# Side-chain changes in a nanobody designed against a Campylobacter GTP cyclohydrolase 1 type 2 homolog

Target sequence: MKTGEIYEILNATAPFCDAEAWDNSGLMLGNLDDEISKIYLSLDVTSELVREAEADSLFVVHHPLIFSPLKSLDPRLYPANLIYDMIRKNISLIAMHTNFDKHVLNGFVAREILKFEITDEREFLVFMRADLSFEALCAQIKRKLGIEHLRAVKTKNFIRNIALCTGSGSELNQSLGVDCFITGDIKYHAALQNLENGVSLIDINHFESERYFGRALAPFLQKSEIEVIISEQKNPFTYY

Starting nanobody (VHH) sequence: EVQLVESGGGLVQAGGSLRLSCVASGITLEDDLLAWYRQPPGNERDWVATIVDDITVYADSVKGRFTVSRDNAKNTLYLQMNSLEPEDTATYYCWDVSRGIWGQGTLVTVSS

In silico complex, binder last:
């Protein structure tokens, strides 16, 4: 099976042209005529994934290995070390990043993991009806996402509606008309601004909110004749 | 012989509704990844919606107005189009993405 056949399936799942202008979604290593034996789905490219993968494989990842323009390729340093290893194993790479966030990932997490009543979906945002106390909302989110401790900004006792953006979405919280905004990687001053503006926040972490990438994508590839492997990635954070 | 045949296009006023059908022969659609695309006059084909099993995804321009579905017993893919706008004017194509097979298209014209 050729990389190009998988590329067409991915483009029909979430068009690459719908990625943000600053993004690097699409084919990143290899070419569309390359023959591939297996597909690995992963949140990121890691040294463990590259080491364990078969030669002549395709990686489909959420986060682009090459995100910012590279000024040099030093094989001792990330990401060049992985790029060299992948080239030696003839591994192709496609990223499904902001286009996948928009069309699939946020909706998957809202609908299949959190299971709140969806009221609207726009770009990166999924709007839902909660009708819960703030504490009950936090408890449900902790349970559904498997998060033991949450960071949150409480400004209201009762939350009628919520908006979700997985990963890092603090900048999207612009006059949304919701009682609570839910995203990851919330920085201190974003939290302070929302406290002062009376908008509640729940931080669901980047990894824990997006680790569903492989599960969300796999159904679109299950009809291909090629083996698809969902790779388990470890959280780069450990908690002490 | 394998083919996909779209039908249900036509002329409709803005705010109206249409339901497109795509009937497959020579193959079974049940497990396939299926999509609707549209080609506005003088433009490239644009993605509209995709379905696999019970999972659906939509272009932002049609979210909330269009619904993709299928009837496996009739081997047919559907596109229900509500609240139509002049910008929805296009030739609509069904695509069996799993097999790489396109239909011939059906023209939808939305007048203001």
């Amino acid at each position: 099976m050729k990389t190009g056949e998988i590329y067409e399936i991915l483009n029909a799942t979430a068009p690459f042209c719908d990625a943000e202008a600053w993004d690097n979604s699409g084919l990143m290593l290899g070419n569309l005529d390359d023959e591939i034996s297996k597909i690995y789905l992963s949140l990121d490219v890691t040294s463990e994934l590259v080491r364990e993968a078969e030669a002549d494989s395709l990686f489909v990842v959420h986060h682009p290995l090459i995100f910012s323009p590279l000024k040099s390729l030093d094989p001792r340093l990330y990401p060049a070390n992985l790029i060299y290893d992948m080239i030696r194993k003839n591994i192709s790479l496609i990223a499904m990043h902001t286009n996948f966030d928009k069309h699939v990932l946020n909706g998957f997490v809202a609908r299949e993991i959190l299971k709140f009543e969806i009221t609207d979906e726009r770009e990166f945002l999924v709007f839902m009806r909660a009708d819960l106390s703030f504490e009950a909302l936090c408890a449900q989110i902790k349970r559904k996402l498997g998060i033991e401790h949450l960071r949150a900004v409480k400004t209201k006792n009762f939350i009628r509606n919520i908006a979700l953006c997985t990963g890092s979405g603090s900048e999207l919280n612009q006059s949304l008309g919701v009682d609570c905004f839910i995203t990851g990687d919330i920085k201190y001053h974003a939290a302070l601004q929302n406290l002062e503006n009376g908008v509640s926040l729940i931080d669901i972490n980047h990894f824990e909110s997006e680790r569903y990438f492989g599960r969300a994508l796999a159904p679109f590839l299950q009809k291909s004749e090629i083996e698809v492997i969902i790779s388990e990635q470890k959280n780069p954070f450990t908690y002490y | 012989e394998v083919q996909l045949v779209e039908s249900g296009g036509g002329l409709v006023q803005a705010g109206g509704s249409l339901r497109l059908s795509c009937v497959a022969s020579g193959i079974t659609l049940e497990d396939d990844l299926l999509a609707w695309y549209r080609q506005p006059p003088g433009n490239e084909r644009d993605w509209v919606a995709t379905i696999v099993d019970d999972i659906t995804v939509y272009a932002d321009s049609v979210k909330g107005r269009f619904t993709v579905s299928r009837d496996n017993a009739k081997n047919t893919l559907y596109l229900q189009m509500n609240s139509l706008e002049p910008e929805d004017t296009a030739t609509y194509y069904c695509w069996d993405v799993s097999r790489g097979i396109w239909g011939q298209g059906t023209l939808v014209t939305v007048s203001s």

The site on the target, a GTP cyclohydrolase 1 type 2 homolog, was largely helical. It combined a nonpolar surface formed by Ile9, Ala12, Pro15, Pro219 and Phe220 with the polar residues His103, Gln222 and Lys223. The starting nanobody met it with its three binding loops (CDR1, CDR2 and CDR3) and with framework residue Trp47. Residues are numbered sequentially along each chain, not by an antibody scheme.

All structures and binding outcomes were computed, not measured. Each variant was built on, and compared with, the best design up to that point, called the template.

## 1. Isoleucine 55 to tyrosine and valine 57 to threonine

Both changes lay in CDR2, where Ile55 rested against target Pro219 and Phe220, and Val57 against Phe220. Interaction with the target was predicted to be strongly disfavoured, and the starting design remained the template. The variant could not be placed reliably on the target, so no contacts were available to explain the loss or assign it to either change.

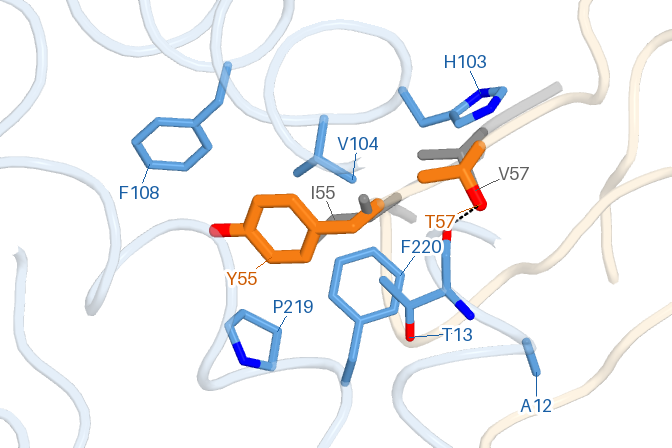
Isoleucine 55 to tyrosine and valine 57 to threonine near target Thr13, Pro219 and Phe220, with old side chains in gray, new ones in orange and target residues in blue. Dashes in these pictures mark polar contacts in a single prediction; the text goes by what most predictions agree on, which may be fewer bonds.

## 2. Aspartate 32 to arginine and valine 52 to methionine

Asp32 in CDR1 had only grazed target Lys223, while Val52 in CDR2 lay against Pro219 and Phe220. In the prediction, this binder fell far short of the template and was dropped. Its position on the target was uncertain. Arginine may have been repelled by the lysine, or methionine may have been too long for the space around valine, but the two effects were not separated.

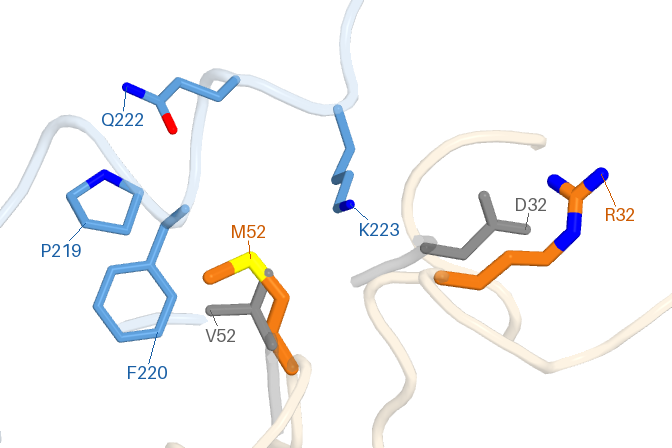
Valine 52 to methionine and aspartate 32 to arginine beside target Pro219, Phe220, Gln222 and Lys223.

## 3. Isoleucine 55 to tyrosine and serine 98 to leucine

Binder Ile55 contacted target Pro219 and Phe220, whereas Ser98 in CDR3 only just reached Lys223. This form was predicted to grip the target much more tightly, and it became the template.

Tyr55 kept the partners of the isoleucine, and Leu98 settled against target Ile9 and Lys223. Elsewhere, binder Leu33 shifted from target Phe220 to Ile9, the backbone of binder Tyr58 formed a hydrogen bond to target His103, and binder Lys63 formed one to the backbone of target Lys102. The larger side chains probably buried more nonpolar surface, although neither change was tested alone. Tyr55, also present in variant 1, was evidently acceptable in this combination.

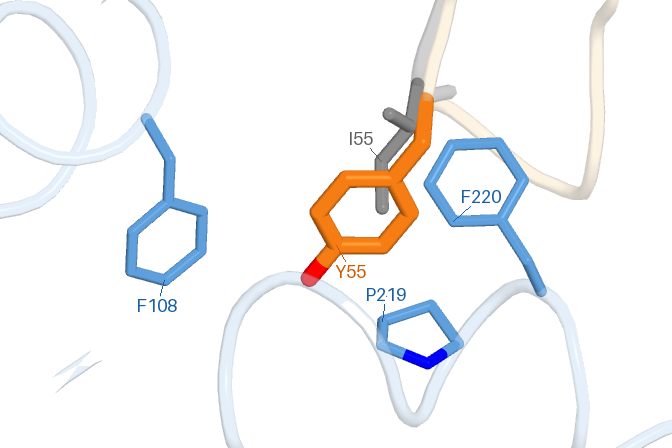
Isoleucine 55 to tyrosine beside target Phe108, Pro219 and Phe220.

## 4. Tyrosine 55 to phenylalanine

This change removed the hydroxyl from the CDR2 ring lying against target Pro219 and Phe220. Predicted binding was preserved, and the template kept Tyr55. Phe55 made the same contacts, and binder Leu98 additionally reached target Ser224. The hydroxyl therefore seemed to add little on this nonpolar patch.

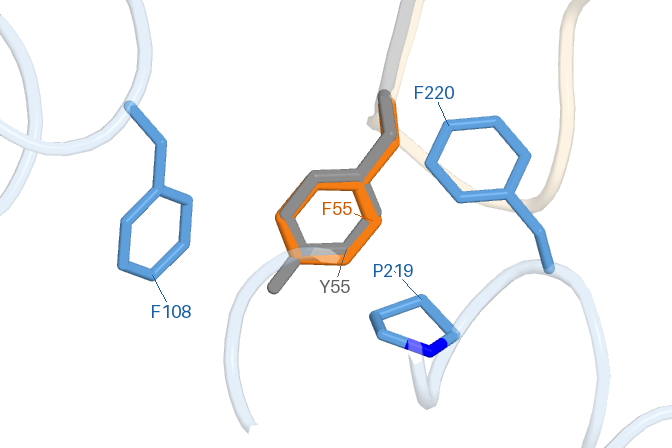
Tyrosine 55 to phenylalanine beside target Phe108, Pro219 and Phe220.

## 5. Threonine 50 to methionine

In the template, Thr50 of CDR2 was hydrogen-bonded to the backbone of target Ala12 and touched Phe220. Methionine made the binder far inferior in computed binding and was not kept. No dependable arrangement of the complex emerged. Loss of the bonding hydroxyl, crowding by the longer side chain, or both could have been responsible.

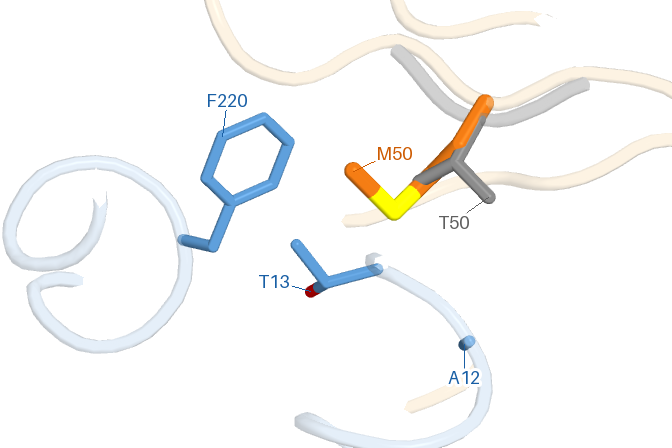
Threonine 50 to methionine, overlaid on the earlier design's pose, with target Ala12, Thr13 and Phe220.

## 6. Aspartate 32 to threonine

At this stage, Asp32 in CDR1 had no consistent contact with the target. Threonine left the modelled hold on the target tighter, and this variant became the template.

Thr32 itself only brushed target Lys223, but the contacts around it changed. The backbone of binder Glu30 gained a hydrogen bond to Lys223, and binder Leu33 moved from target Ile9 to Phe220 and Lys223. Binder Asp31 lost its salt bridge to Lys223, and Thr50 lost its contact with Phe220. The benefit was probably indirect, arising from a better seating of CDR1 around the lysine.

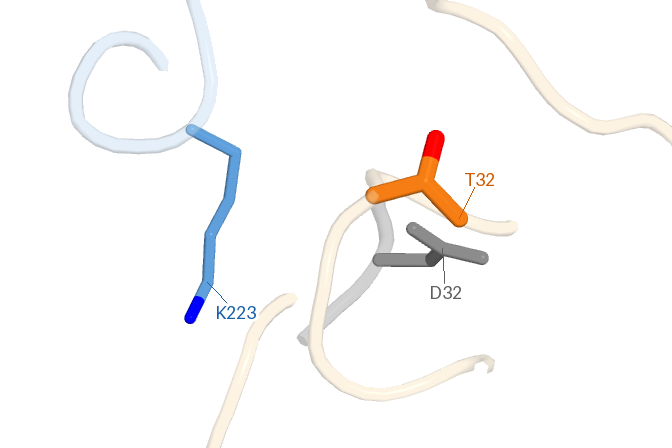
Aspartate 32 to threonine beside target Lys223.

## 7. Aspartate 31 to histidine and aspartate 53 to threonine

Asp31 in CDR1 now made only slight contact with target Lys223. Asp53 in CDR2 formed a salt bridge with that lysine and a hydrogen bond with target Gln222. With both replaced, the computed interaction was strongly disfavoured, and the template stood.

The variant had no well-defined placement. Losing the Asp53 salt bridge was a plausible cause, since threonine carries no charge to pair with lysine, but a contribution from His31 could not be excluded.

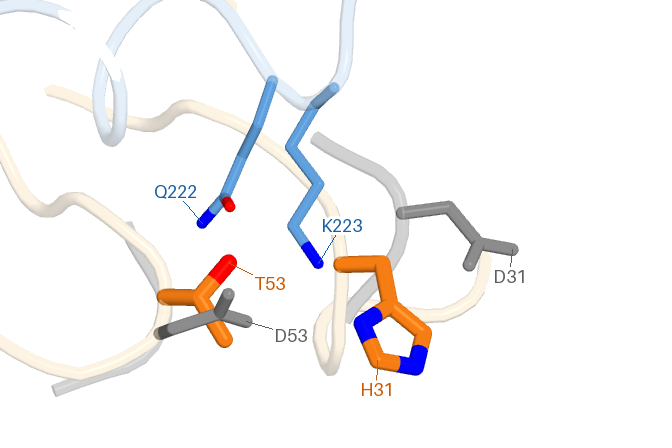
Aspartate 53 to threonine and aspartate 31 to histidine, overlaid on the earlier design's pose, with target Gln222 and Lys223.

## 8. Aspartate 54 to glutamate and glycine 100 to arginine

Neither Asp54 in CDR2 nor Gly100 in CDR3 made lasting contact with the target. The binder with both changes roughly matched the template in predicted binding and was not adopted. Glu54 stayed out of the interface and Arg100 only skimmed target Glu8, which probably left too little new contact to matter.

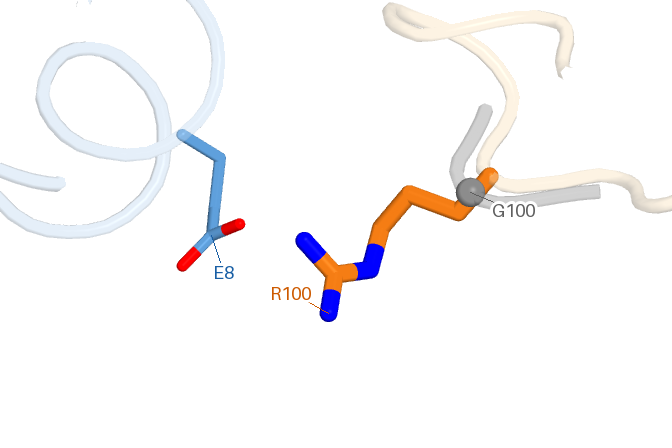
Glycine 100 to arginine beside target Glu8.

## 9. Aspartate 54 to glutamate and valine 57 to threonine

Of these CDR2 residues, Asp54 had no regular partner, while Val57 lay against target Thr13 and Phe220. This form was expected to grip about as tightly as the template, which was retained.

Glu54 again found no partner. Thr57, similar in shape to valine, kept the Phe220 contact and formed a hydrogen bond to the backbone of Thr13. That bond may only have repaid the cost of removing water from the hydroxyl. The contacts did not explain why Tyr55 and Thr57 were tolerated together here but not in variant 1, which lacked Thr32 and Leu98.

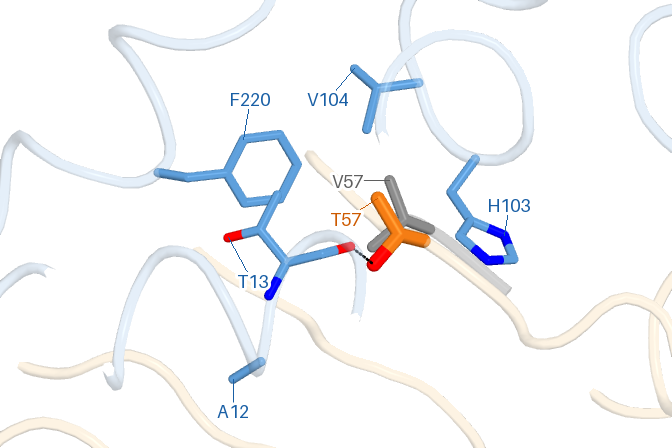
Valine 57 to threonine among target Ala12, Thr13, His103, Val104 and Phe220.

## 10. Arginine 99 to lysine

Arg99 in CDR3 did not engage the target consistently. Modelled binding was preserved with lysine, and the template was unchanged. Lys99 was likewise unengaged, so exchanging one positive side chain for another presumably mattered little. Binder Leu33 lost its contact with target Lys223 at no evident cost.

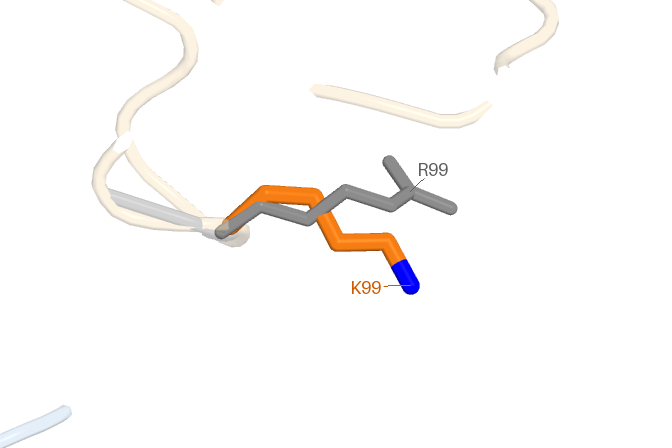
Arginine 99 to lysine, with no target residue near enough to be drawn.

## 11. Threonine 28 to aspartate and valine 57 to threonine

Thr28 in CDR1 lay outside the interface, and binder Val57 touched target Thr13 and Phe220. The changes put the binder on par with the template in predicted binding, and neither was carried forward. Asp28 found no stable partner for its charge. Thr57 again bonded to the Thr13 backbone and touched Phe220, apparently an even trade for valine.

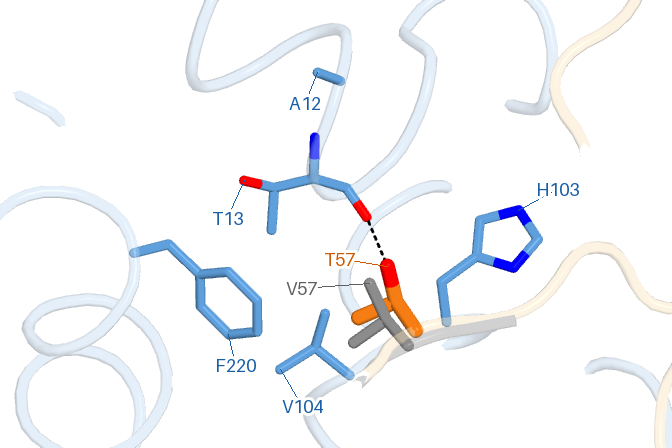
Valine 57 to threonine, with target Thr13 and Phe220 among the surrounding residues.

## 12. Valine 57 to threonine and arginine 99 to lysine

This variant altered binder Val57, next to target Thr13 and Phe220, together with the unengaged Arg99. The computed hold on the target stayed about as it was, and the template was kept. Thr57 repeated its hydrogen bond and its Phe220 contact, Lys99 remained free, and binder Leu33 again lost touch with target Lys223. The pairing appeared to offer no cooperative benefit.

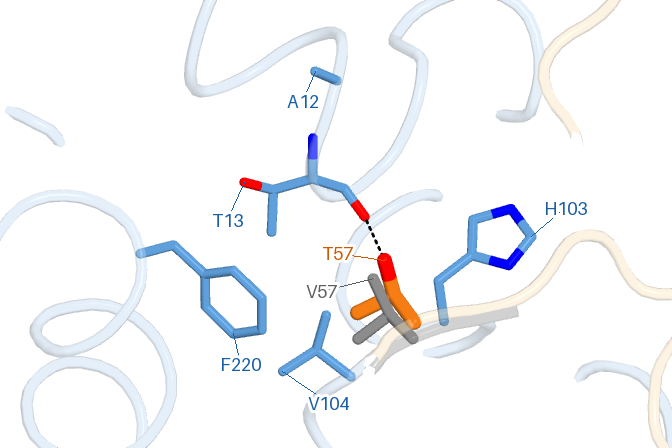
Valine 57 to threonine near target Ala12, Thr13 and Phe220.

## 13. Glycine 100 to arginine

Gly100 in CDR3, which had no persistent target contact, was changed alone. Interaction with the target was predicted to be essentially unaffected, and glycine was retained. Arg100 nevertheless lay against target Glu8 and formed a salt bridge with it. Competition from water and the cost of ordering a long side chain may have offset the attraction.

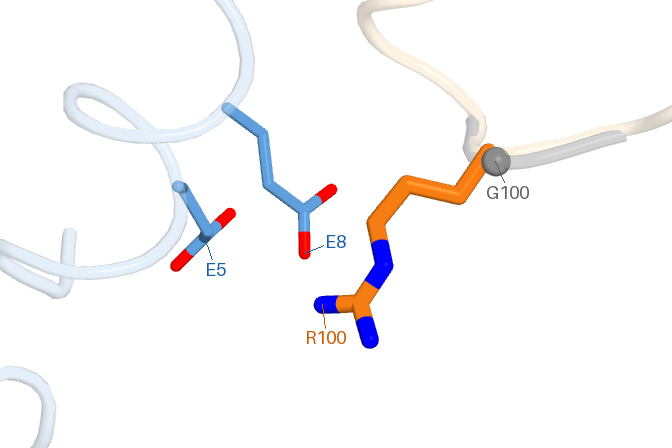
Glycine 100 to arginine beside target Glu5 and Glu8.

## 14. Valine 97 to isoleucine

Val97 in CDR3 sat against target Ile9 and Ala12. The binder with isoleucine underperformed the template in predicted binding and was set aside. Ile97 kept the same partners, and binder Trp47 gained a packing contact with Ala12, so the contacts alone did not explain the decline. The extra carbon may have crowded an already close fit against the helix.

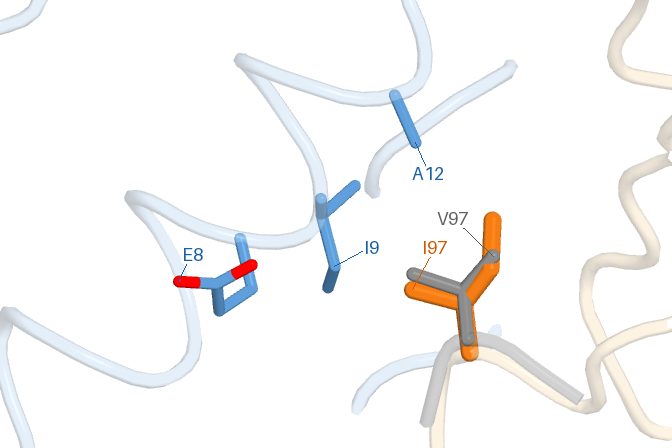
Valine 97 to isoleucine beside target Glu8, Ile9 and Ala12.

## Final design and the preferences of the site

The best design was variant 6, which carried Thr32, Tyr55 and Leu98. It was predicted to bind far better than the starting nanobody, and its interface was modelled with confidence.

Final sequence: EVQLVESGGGLVQAGGSLRLSCVASGITLEDTLLAWYRQPPGNERDWVATIVDDYTVYADSVKGRFTVSRDNAKNTLYLQMNSLEPEDTATYYCWDVLRGIWGQGTLVTVSS

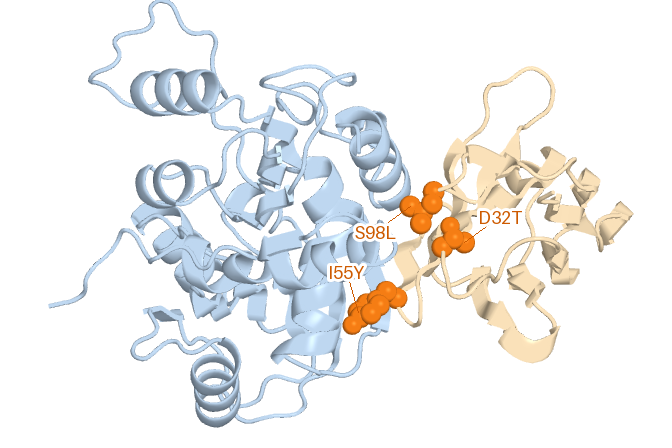
The final complex, with the target in pale blue, the binder in pale orange and side chains that differ from the start as orange spheres.

The predictions favoured close nonpolar coverage of target Ile9, Ala12, Pro219 and Phe220. On the binder, that meant an aromatic ring at 55, either tyrosine or phenylalanine, together with leucine at 98, valine at 97, and valine or threonine at 57. The favoured design also kept Leu33 and Val52 against target Phe220 and Lys223, hydrogen bonds from Trp47 and Thr50 to the target Ala12 backbone, and acidic Asp53 beside target Gln222 and Lys223. At binder position 32, neutral threonine was preferred to aspartate.

The predictions argued against methionine at 50 and isoleucine at 97. They also disfavoured Arg32 with Met52, His31 with Thr53 and, in the starting background, Tyr55 with Thr57. The changes tried at peripheral binder positions 28, 54, 99 and 100 brought no predicted gain, even when they added a salt bridge.